Designing an antibody Fv against a Methanohalophilus N-acetyltransferase domain-containing protein

Target sequence: MELVEILWTEGLDSFDEVYQVRKEVFIGEQDVPEELEIDEIDSIATHITLFDKNRPIATGRLFKKNDTYYIGRVCVLSNSRG

Starting Fv, each chain numbered sequentially: VH: QVQLQQSGAELVKPGASVKLSCKASGYKLKDYAVNWVRQRPEQGLEWIGWINAKYDVTQYNEKFKGKATLTTDTSSSTAYMQLSRLTSEDSAVYFCARIEDIGGFGYWGQGTLVTVSA VL: DIVMTQSPATLSVTPGDRVSLSCRASQSVRKYLHWYQQKSHESPRLLIKYASELASGIPSRFSGSGSGSDFTLSINSVEPEDVGVYYCQNSYGKTYTFGAGTKLELK

Co-folded model of the target and the binder:
Amino acid sequence: MELVEILWTEGLDSFDEVYQVRKEVFIGEQDVPEELEIDEIDSIATHITLFDKNRPIATGRLFKKNDTYYIGRVCVLSNSRG
Amino acid sequence: QVQLQQSGAELVKPGASVKLSCKASGYKLKDYAVNWVRQRPEQGLEWIGWINAKYDVTQYNEKFKGKATLTTDTSSSTAYMQLSRLTSEDSAVYFCARIEDIGGFGYWGQGTLVTVSA
Amino acid sequence: DIVMTQSPATLSVTPGDRVSLSCRASQSVRKYLHWYQQKSHESPRLLIKYASELASGIPSRFSGSGSGSDFTLSINSVEPEDVGVYYCQNSYGKTYTFGAGTKLELK
Repeated sequence: MELVEILWTEGLDSFDEVYQVRKEVFIGEQDVPEELEIDEIDSIATHITLFDKNRPIATGRLFKKNDTYYIGRVCVLSNSRG
Repeated sequence: QVQLQQSGAELVKPGASVKLSCKASGYKLKDYAVNWVRQRPEQGLEWIGWINAKYDVTQYNEKFKGKATLTTDTSSSTAYMQLSRLTSEDSAVYFCARIEDIGGFGYWGQGTLVTVSA
Repeated sequence: DIVMTQSPATLSVTPGDRVSLSCRASQSVRKYLHWYQQKSHESPRLLIKYASELASGIPSRFSGSGSGSDFTLSINSVEPEDVGVYYCQNSYGKTYTFGAGTKLELK
């Protein structure tokens, strides 16, 4: 059984893959979605990126404020949602 | 059109506090962090910190922790920076700034001069 | 904190000169390096974002290059209006830092 690779990164380490997924999810959109935007939180967040054979197919970010964790910028390529 | 309008010059005594404002127009304050930058006379730029109004999350330059406190009021589209326990070394122009939609600070306020004098 | 070192501190030029300004980071900032111009008594103005991308409204005589820890701002043919101080700034780390600036002046 083949498993996807998972990569956890901090801040802007390996952020090109995160941005690639964000951008690819919205190919064909009329408006630029808020989820494509890079903001200052990306520099302090933990990012998860899932790979199918070296291709990034999903991403999300996690950051903490006080005792609350926030998850955002969750993107999954449509052909990989199965 | 994005604009950042800052409050007027301040003349204050050592030991006092001052609260500077930065009013945003042309976008929703919740959509972008407000960054603050200090420039002392004849010197370069120093990043103080940013505040994200959507999550009320801040990041401070360690140098300014305890000196600067960042807040926002989204109903008035205004970011604030309070500077406490002022000394003559705090005399400077203070800018607010926002990234443009890709990166870098593309939008700047006009600056607020703070003068700390006995 | 990531230290940004700019050189030279002052650069005296003649209009028409091609000039290069250096910015070196104490550790890799990848492409998350931005350049600003500040004229006397004005707010800073974004020139270059992400090391090499020209900001909106900036004349094409300005260009940026480099990645990682060594960056260059180039002005192909200096104009008199280019007088001012140029700053690099990293946005890679949790603390954003500026270089000390390079003052560009006319001979």

Every structure and binding outcome described here is computed, not measured.

Round 1. The substitution is H:Val57→Leu in CDR-H2, where valine rests against target Lys65 (H: and L: mark the antibody chains; target residues have no prefix). Carrying it, the binder is predicted to attach more firmly. Leucine keeps Lys65 and also reaches Ile41 and Phe63, so its extra length probably buries more hydrophobic surface. This variant becomes the parent sequence.

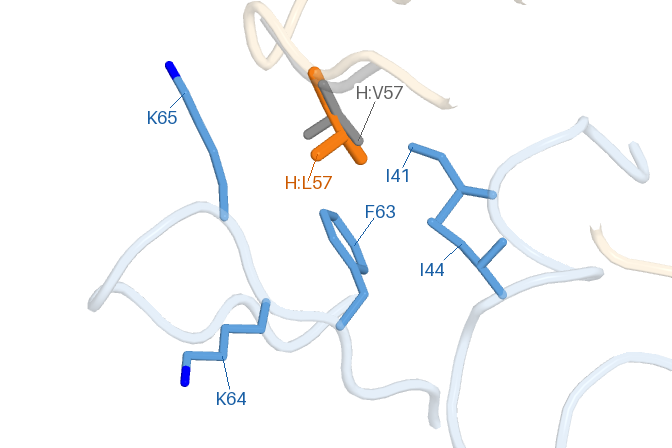
H:Val57→Leu near Ile41, Phe63 and Lys65, with the old side chain gray, the new one orange and target residues blue. Here and below, any dashes link polar atoms that lie close in one sampled model; the discussion ignores those that don't recur across predictions.

Round 2. H:Leu57→Glu is combined with H:Ile99→Val (CDR-H3) and L:Tyr92→Ile (CDR-L3). The isoleucine lies against Glu40, and the tyrosine meets Leu12 and hydrogen-bonds to Asp13. These mutations compromise predicted affinity. Glutamate pairs with Lys65 but leaves Phe63, H:Asp56 loses its own Lys65 salt bridge, and both smaller residues only graze the target. Trading one salt bridge for another probably cannot repay the lost packing.

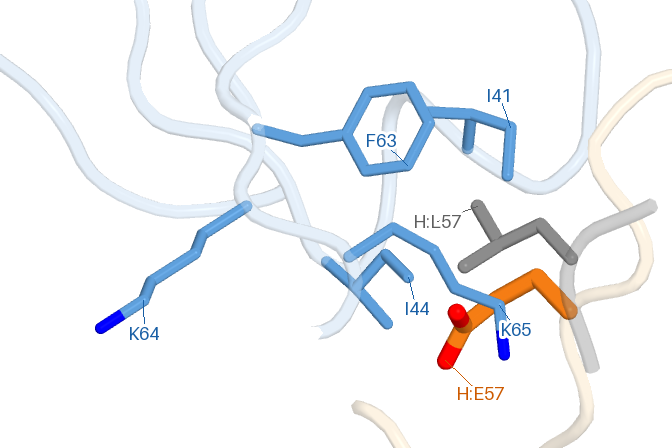
H:Leu57→Glu near Ile41, Ile44, Phe63 and Lys65.

Round 3. H:Asp31→Tyr (CDR-H1) replaces an acid close to Glu34, and H:Asp56→Ile replaces one holding Lys65 by a salt bridge and a backbone hydrogen bond. The modelled effect on binding is unfavorable. Tyrosine settles against Glu34, while isoleucine retains only the backbone bond. Losing this salt bridge, and another between L:Lys31 and Asp16, may outweigh the relief from repulsion.

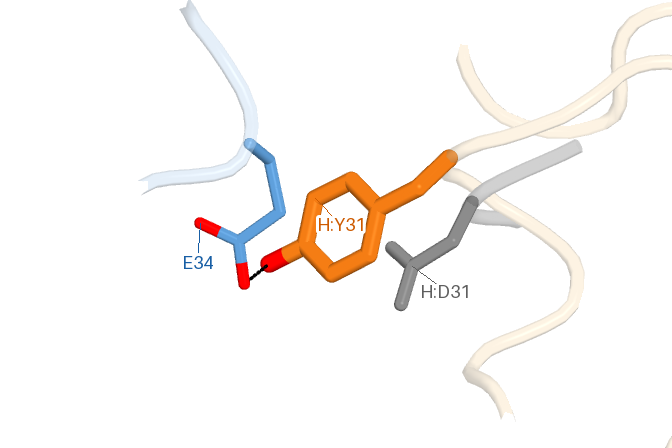
H:Asp31→Tyr beside Glu34.

Round 4. H:Ile99→Arg alone changes the residue lying against Glu40. The computed verdict is neutral for binding. Arginine forms a salt bridge with Glu40, contacts Asp39 and hydrogen-bonds to the backbone of Glu35 and Ile38. The cost of stripping water from charged groups may cancel these gains. The parent sequence keeps isoleucine.

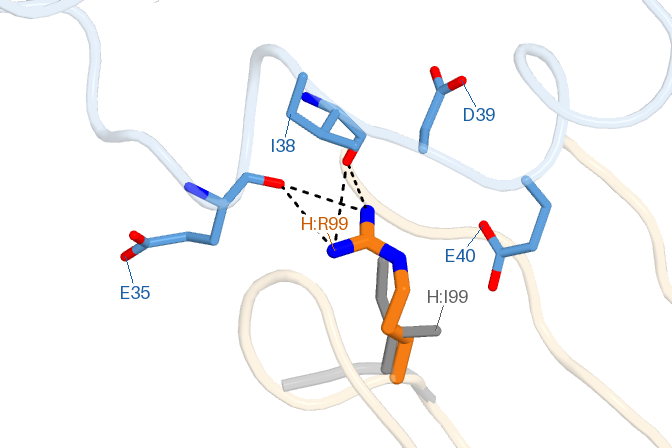
H:Ile99→Arg with Glu35, Ile38, Asp39 and Glu40.

Round 5. H:Ile102→Tyr (CDR-H3) and L:Tyr96→Phe (CDR-L3) alter residues that contact Ile38 and Glu40, respectively. Under this pair, predicted affinity moves downward. The new tyrosine hydrogen-bonds to Glu34 instead, phenylalanine only brushes Glu40 and Ser43, and H:Asn35 loses its hydrogen bond to Glu40. A looser hold around Glu40 may be responsible, but neither substitution is isolated here.

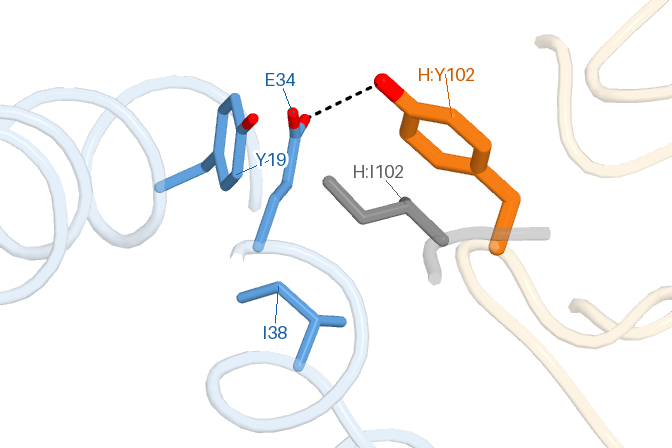
H:Ile102→Tyr with Tyr19, Glu34 and Ile38.

Round 6. L:Tyr32→Leu (CDR-L1) replaces a ring on Leu12, and L:Tyr50→His (CDR-L2) one that grazes Ile38. With both, the binder is expected to attach less firmly. Leucine still meets Leu12, histidine finds no lasting partner, and the salt bridge from L:Lys31 to Asp16 disappears. The tyrosines may help seat the light chain.

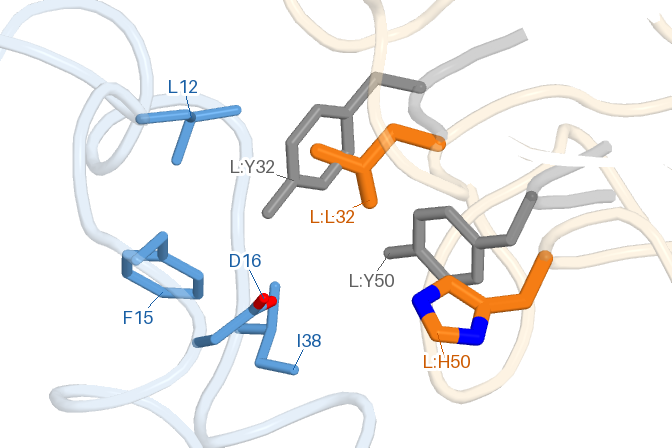
L:Tyr32→Leu and L:Tyr50→His with Leu12, Phe15, Asp16 and Ile38.

Round 7. H:Asp101→Phe removes a CDR-H3 acid near the similarly charged Glu37. The mutation leaves predicted affinity about the same. The ring scarcely reaches Ile38, and CDR-H1 gains contact with Glu35 and Leu36 while H:Trp50 and H:Asn52 leave Ile41. Gains and losses plausibly balance, and the substitution is not kept.

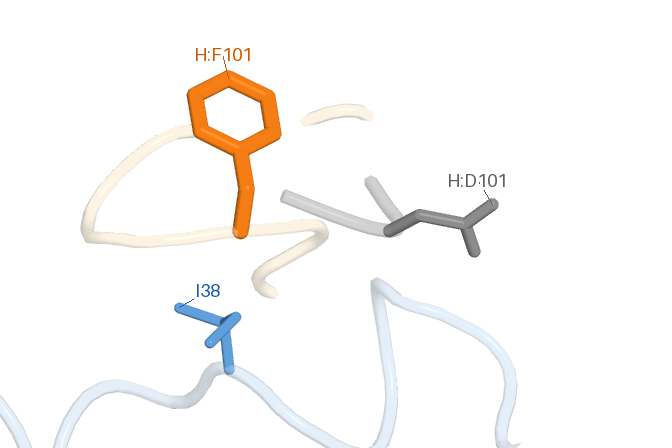
H:Asp101→Phe near Ile38, with the old binder overlaid on the new pose.

Round 8. The substitutions are H:Asp56→Trp, L:Tyr50→Ile and L:Tyr92→Ile, at residues that respectively pair with Lys65, graze Ile38, and engage Leu12 and Asp13. For binding, the prediction is unfavorable. Tryptophan keeps only the backbone bond to Lys65, L:Ile50 makes no stable contact, and L:Ile92 keeps Leu12 but cannot hydrogen-bond to Asp13. Hydrophobic groups seem poor replacements for these polar interactions.

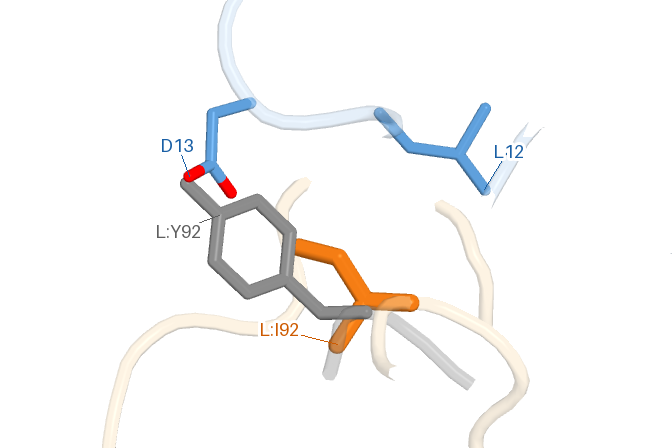
L:Tyr92→Ile beside Leu12 and Asp13.

Round 9. H:Tyr32→Phe (CDR-H1) removes the hydroxyl from a residue hydrogen-bonded to Glu37, and H:Ile102→Phe enlarges one lying on Ile38. The pair is computed to stabilize binding. H:Phe32 now lies against Glu35 and Leu36, and H:Phe102 against Tyr19. Better nonpolar packing is the likely benefit, though either ring could supply it. Both enter the parent sequence.

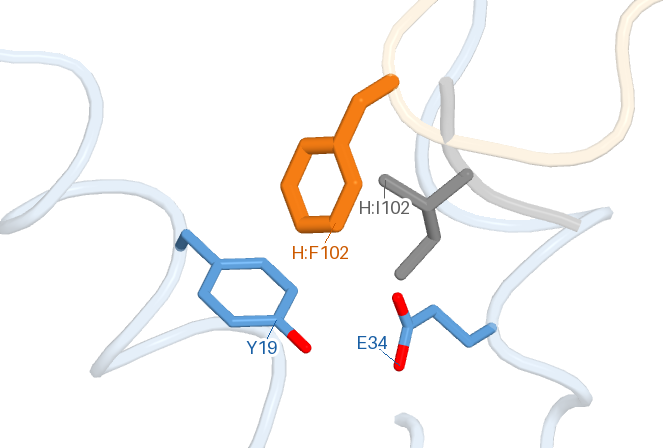
H:Ile102→Phe with Tyr19 and Glu34, the old binder overlaid on the new pose.

Round 10. H:Phe32→Lys changes the ring on Glu35 and Leu36, while H:Ala33→Asp and H:Glu100→Val change residues that lightly touch Glu40 and Glu35, respectively. Under these substitutions, modelled affinity falls. Lysine hydrogen-bonds to the backbone of Glu35 and Ile38, and valine meets Glu35. Aspartate bonds to the Glu40 backbone but brings negative charge beside Asp39 and Glu40, making repulsion a likely cost.

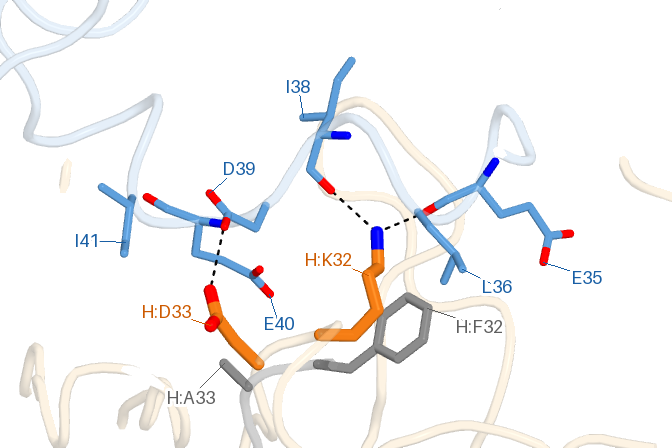
H:Phe32→Lys and H:Ala33→Asp with Glu35, Leu36, Ile38, Asp39 and Glu40.

Round 11. H:Asp101→Ser removes the acid, now near Glu34, and L:Ser91→Phe enlarges a CDR-L3 residue that skims Leu12 and Ser43. Carrying both, the binder is predicted to attach more firmly. Neither new side chain makes much contact, but H:Phe102 gains Leu12, Ile38 and Asp39. The benefit may come indirectly through loop positioning, since removing this charge was not enough in round 7. Both are carried forward.

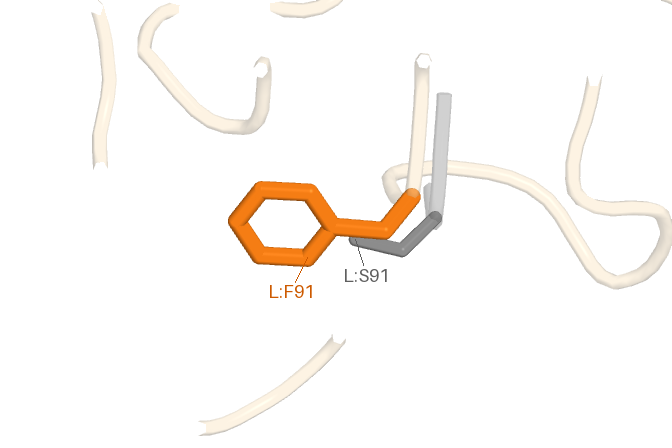
L:Ser91→Phe, with no target residue near enough to draw.

Round 12. H:Phe32→Arg, H:Ile99→Pro and L:Tyr96→Ile are tried together. The phenylalanine covers Glu35 and Leu36, the isoleucine brushes Glu35, Ile38 and Glu40, and the tyrosine rests on Glu40. The mutations reduce expected affinity. Arginine preserves the ring's contacts, but the other two positions lose touch with the target, and H:Asn35 releases Glu40. The pocket around Glu40 probably loosens.

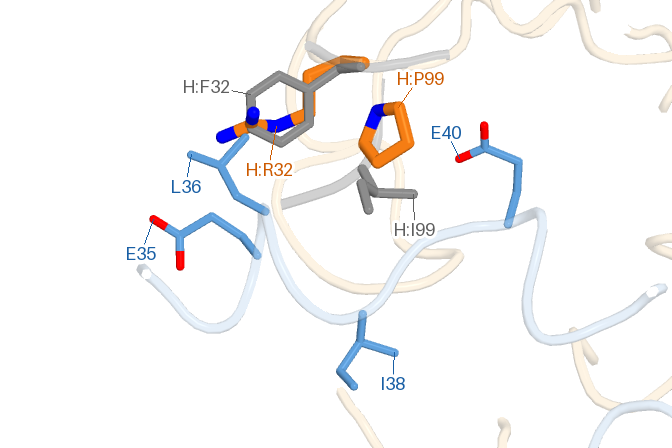
H:Phe32→Arg and H:Ile99→Pro with Glu35, Leu36, Ile38 and Glu40.

Round 13. H:Asp56→Glu lengthens the partner of Lys65, and L:Tyr32→Asn shortens a residue that contacts Leu12 and hydrogen-bonds to Asp16. The predicted effect is strongly unfavorable. Glutamate preserves both Lys65 interactions, whereas asparagine loses Asp16, and H:Phe102 leaves Leu12 and Asp39. Suspicion falls on the missing tyrosine, although the pairing prevents a firm assignment.

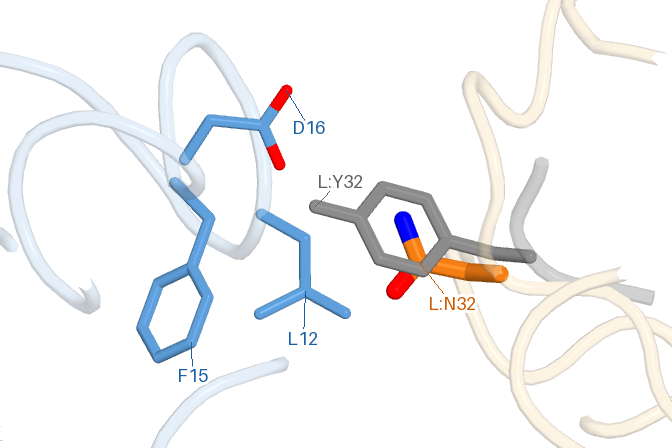
L:Tyr32→Asn with Leu12, Phe15 and Asp16.

Round 14. L:Tyr32→Trp alone enlarges that same partner of Leu12 and Asp16. The computed verdict is destabilizing for binding. Tryptophan still hydrogen-bonds to Asp16 and reaches Phe15 and Tyr19, but gives up Leu12. The contacts do not clearly explain the decline; with smaller replacements also faring poorly, tyrosine may simply fit best.

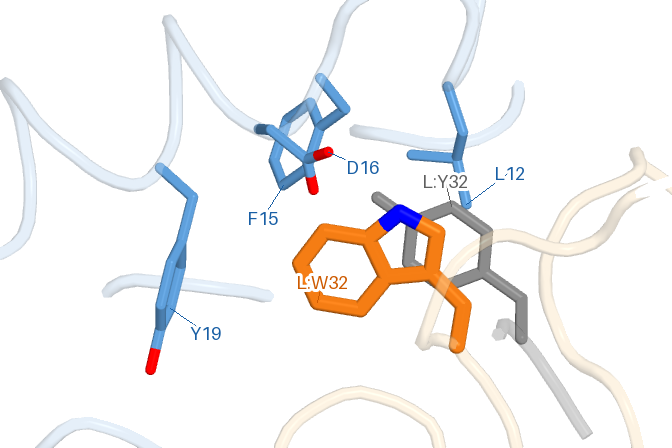
L:Tyr32→Trp with Leu12, Phe15, Asp16 and Tyr19.

Round 15. H:Ile99→Arg, H:Glu100→Ala and H:Gly103→Leu all fall in CDR-H3. The isoleucine skims Glu35, Ile38 and Glu40, the glutamate grazes Glu35, and the glycine has no steady partner. Under this set, predicted affinity moves upward. Arginine pairs with Glu40 and bonds to the backbone of Glu35, Leu36 and Ile38, while leucine covers Ile38, Asp39 and Glu40. Alanine makes little contact, but with the acid gone, H:Arg98 pairs with Glu35. Arginine alone was neutral in an earlier parent, so the gain probably depends on its surroundings. All three join the parent sequence.

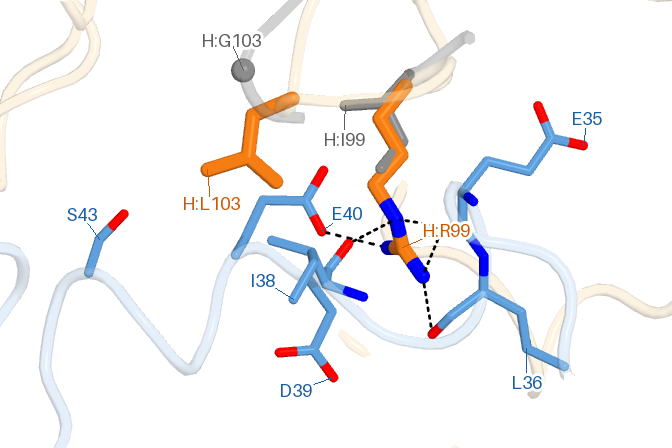
H:Ile99→Arg and H:Gly103→Leu with Glu35, Leu36, Ile38, Asp39 and Glu40.

Round 16. L:Tyr96→Phe alters a residue that contacts Glu40 and Ser43 and hydrogen-bonds to the latter. Carrying it, the binder is expected to attach about as firmly. Phenylalanine keeps the packing without the hydrogen bond, suggesting that the ring matters more than its hydroxyl here. The parent sequence retains tyrosine.

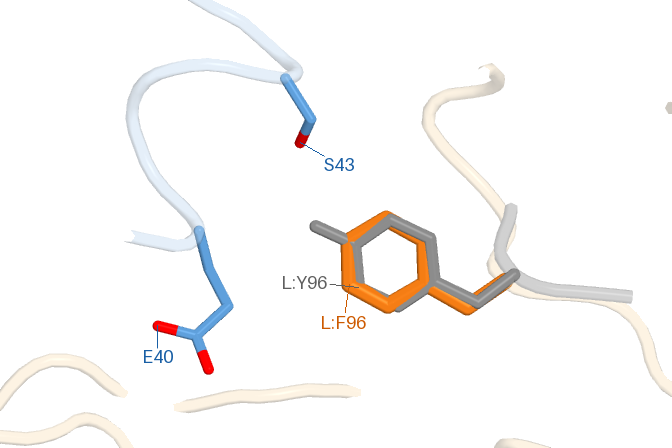
L:Tyr96→Phe beside Glu40 and Ser43.

The best design is that of round 15, with a confidently modelled interface and predicted binding far better than at the start. It carries H:Tyr32→Phe, H:Val57→Leu, H:Ile99→Arg, H:Glu100→Ala, H:Asp101→Ser, H:Ile102→Phe, H:Gly103→Leu and L:Ser91→Phe.

Final sequence: VH: QVQLQQSGAELVKPGASVKLSCKASGYKLKDFAVNWVRQRPEQGLEWIGWINAKYDLTQYNEKFKGKATLTTDTSSSTAYMQLSRLTSEDSAVYFCARRASFLGFGYWGQGTLVTVSA VL: DIVMTQSPATLSVTPGDRVSLSCRASQSVRKYLHWYQQKSHESPRLLIKYASELASGIPSRFSGSGSGSDFTLSINSVEPEDVGVYYCQNFYGKTYTFGAGTKLELK

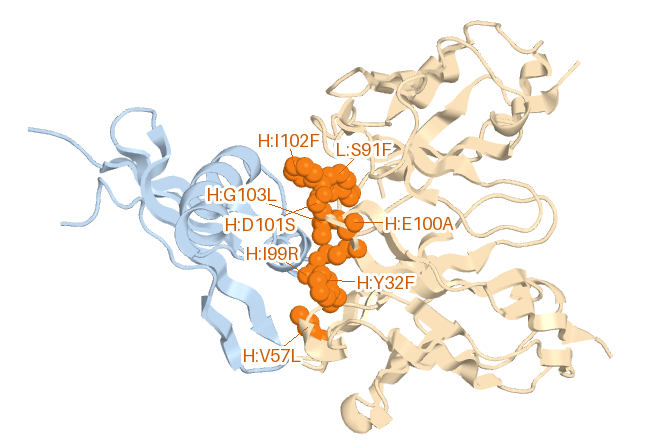
The final complex, with the target pale blue, the binder pale orange and side chains changed from the start as orange spheres.

The predictions favor meeting the acidic stretch from Glu34 to Glu40 with positive charge, hydrogen-bond donors and nonpolar packing together. H:Arg98, H:Arg99 and H:Asn35 supply the polar partners, while H:Phe32, H:Phe102, H:Leu103 and an aromatic ring at L:96 supply the packing. The patch of Ile41, Ile44, Phe63 and Tyr70 suits the hydrophobic side chains of H:Trp50, H:Tyr55 and H:Leu57, with H:Asp56 pairing with nearby Lys65. Around Leu12, Asp13 and Asp16, the models prefer tyrosines at L:32 and L:92, which both pack and hydrogen-bond, alongside the positive charge of L:Arg30.

The predictions argue against adding acid beside Asp39 and Glu40, shrinking the residues that enclose Glu40, giving up the H:Asp56 salt bridge, or resizing L:Tyr32. Most of these cautions rest on combined substitutions, so they are less certain than the single-substitution results for H:Leu57 and L:Trp32.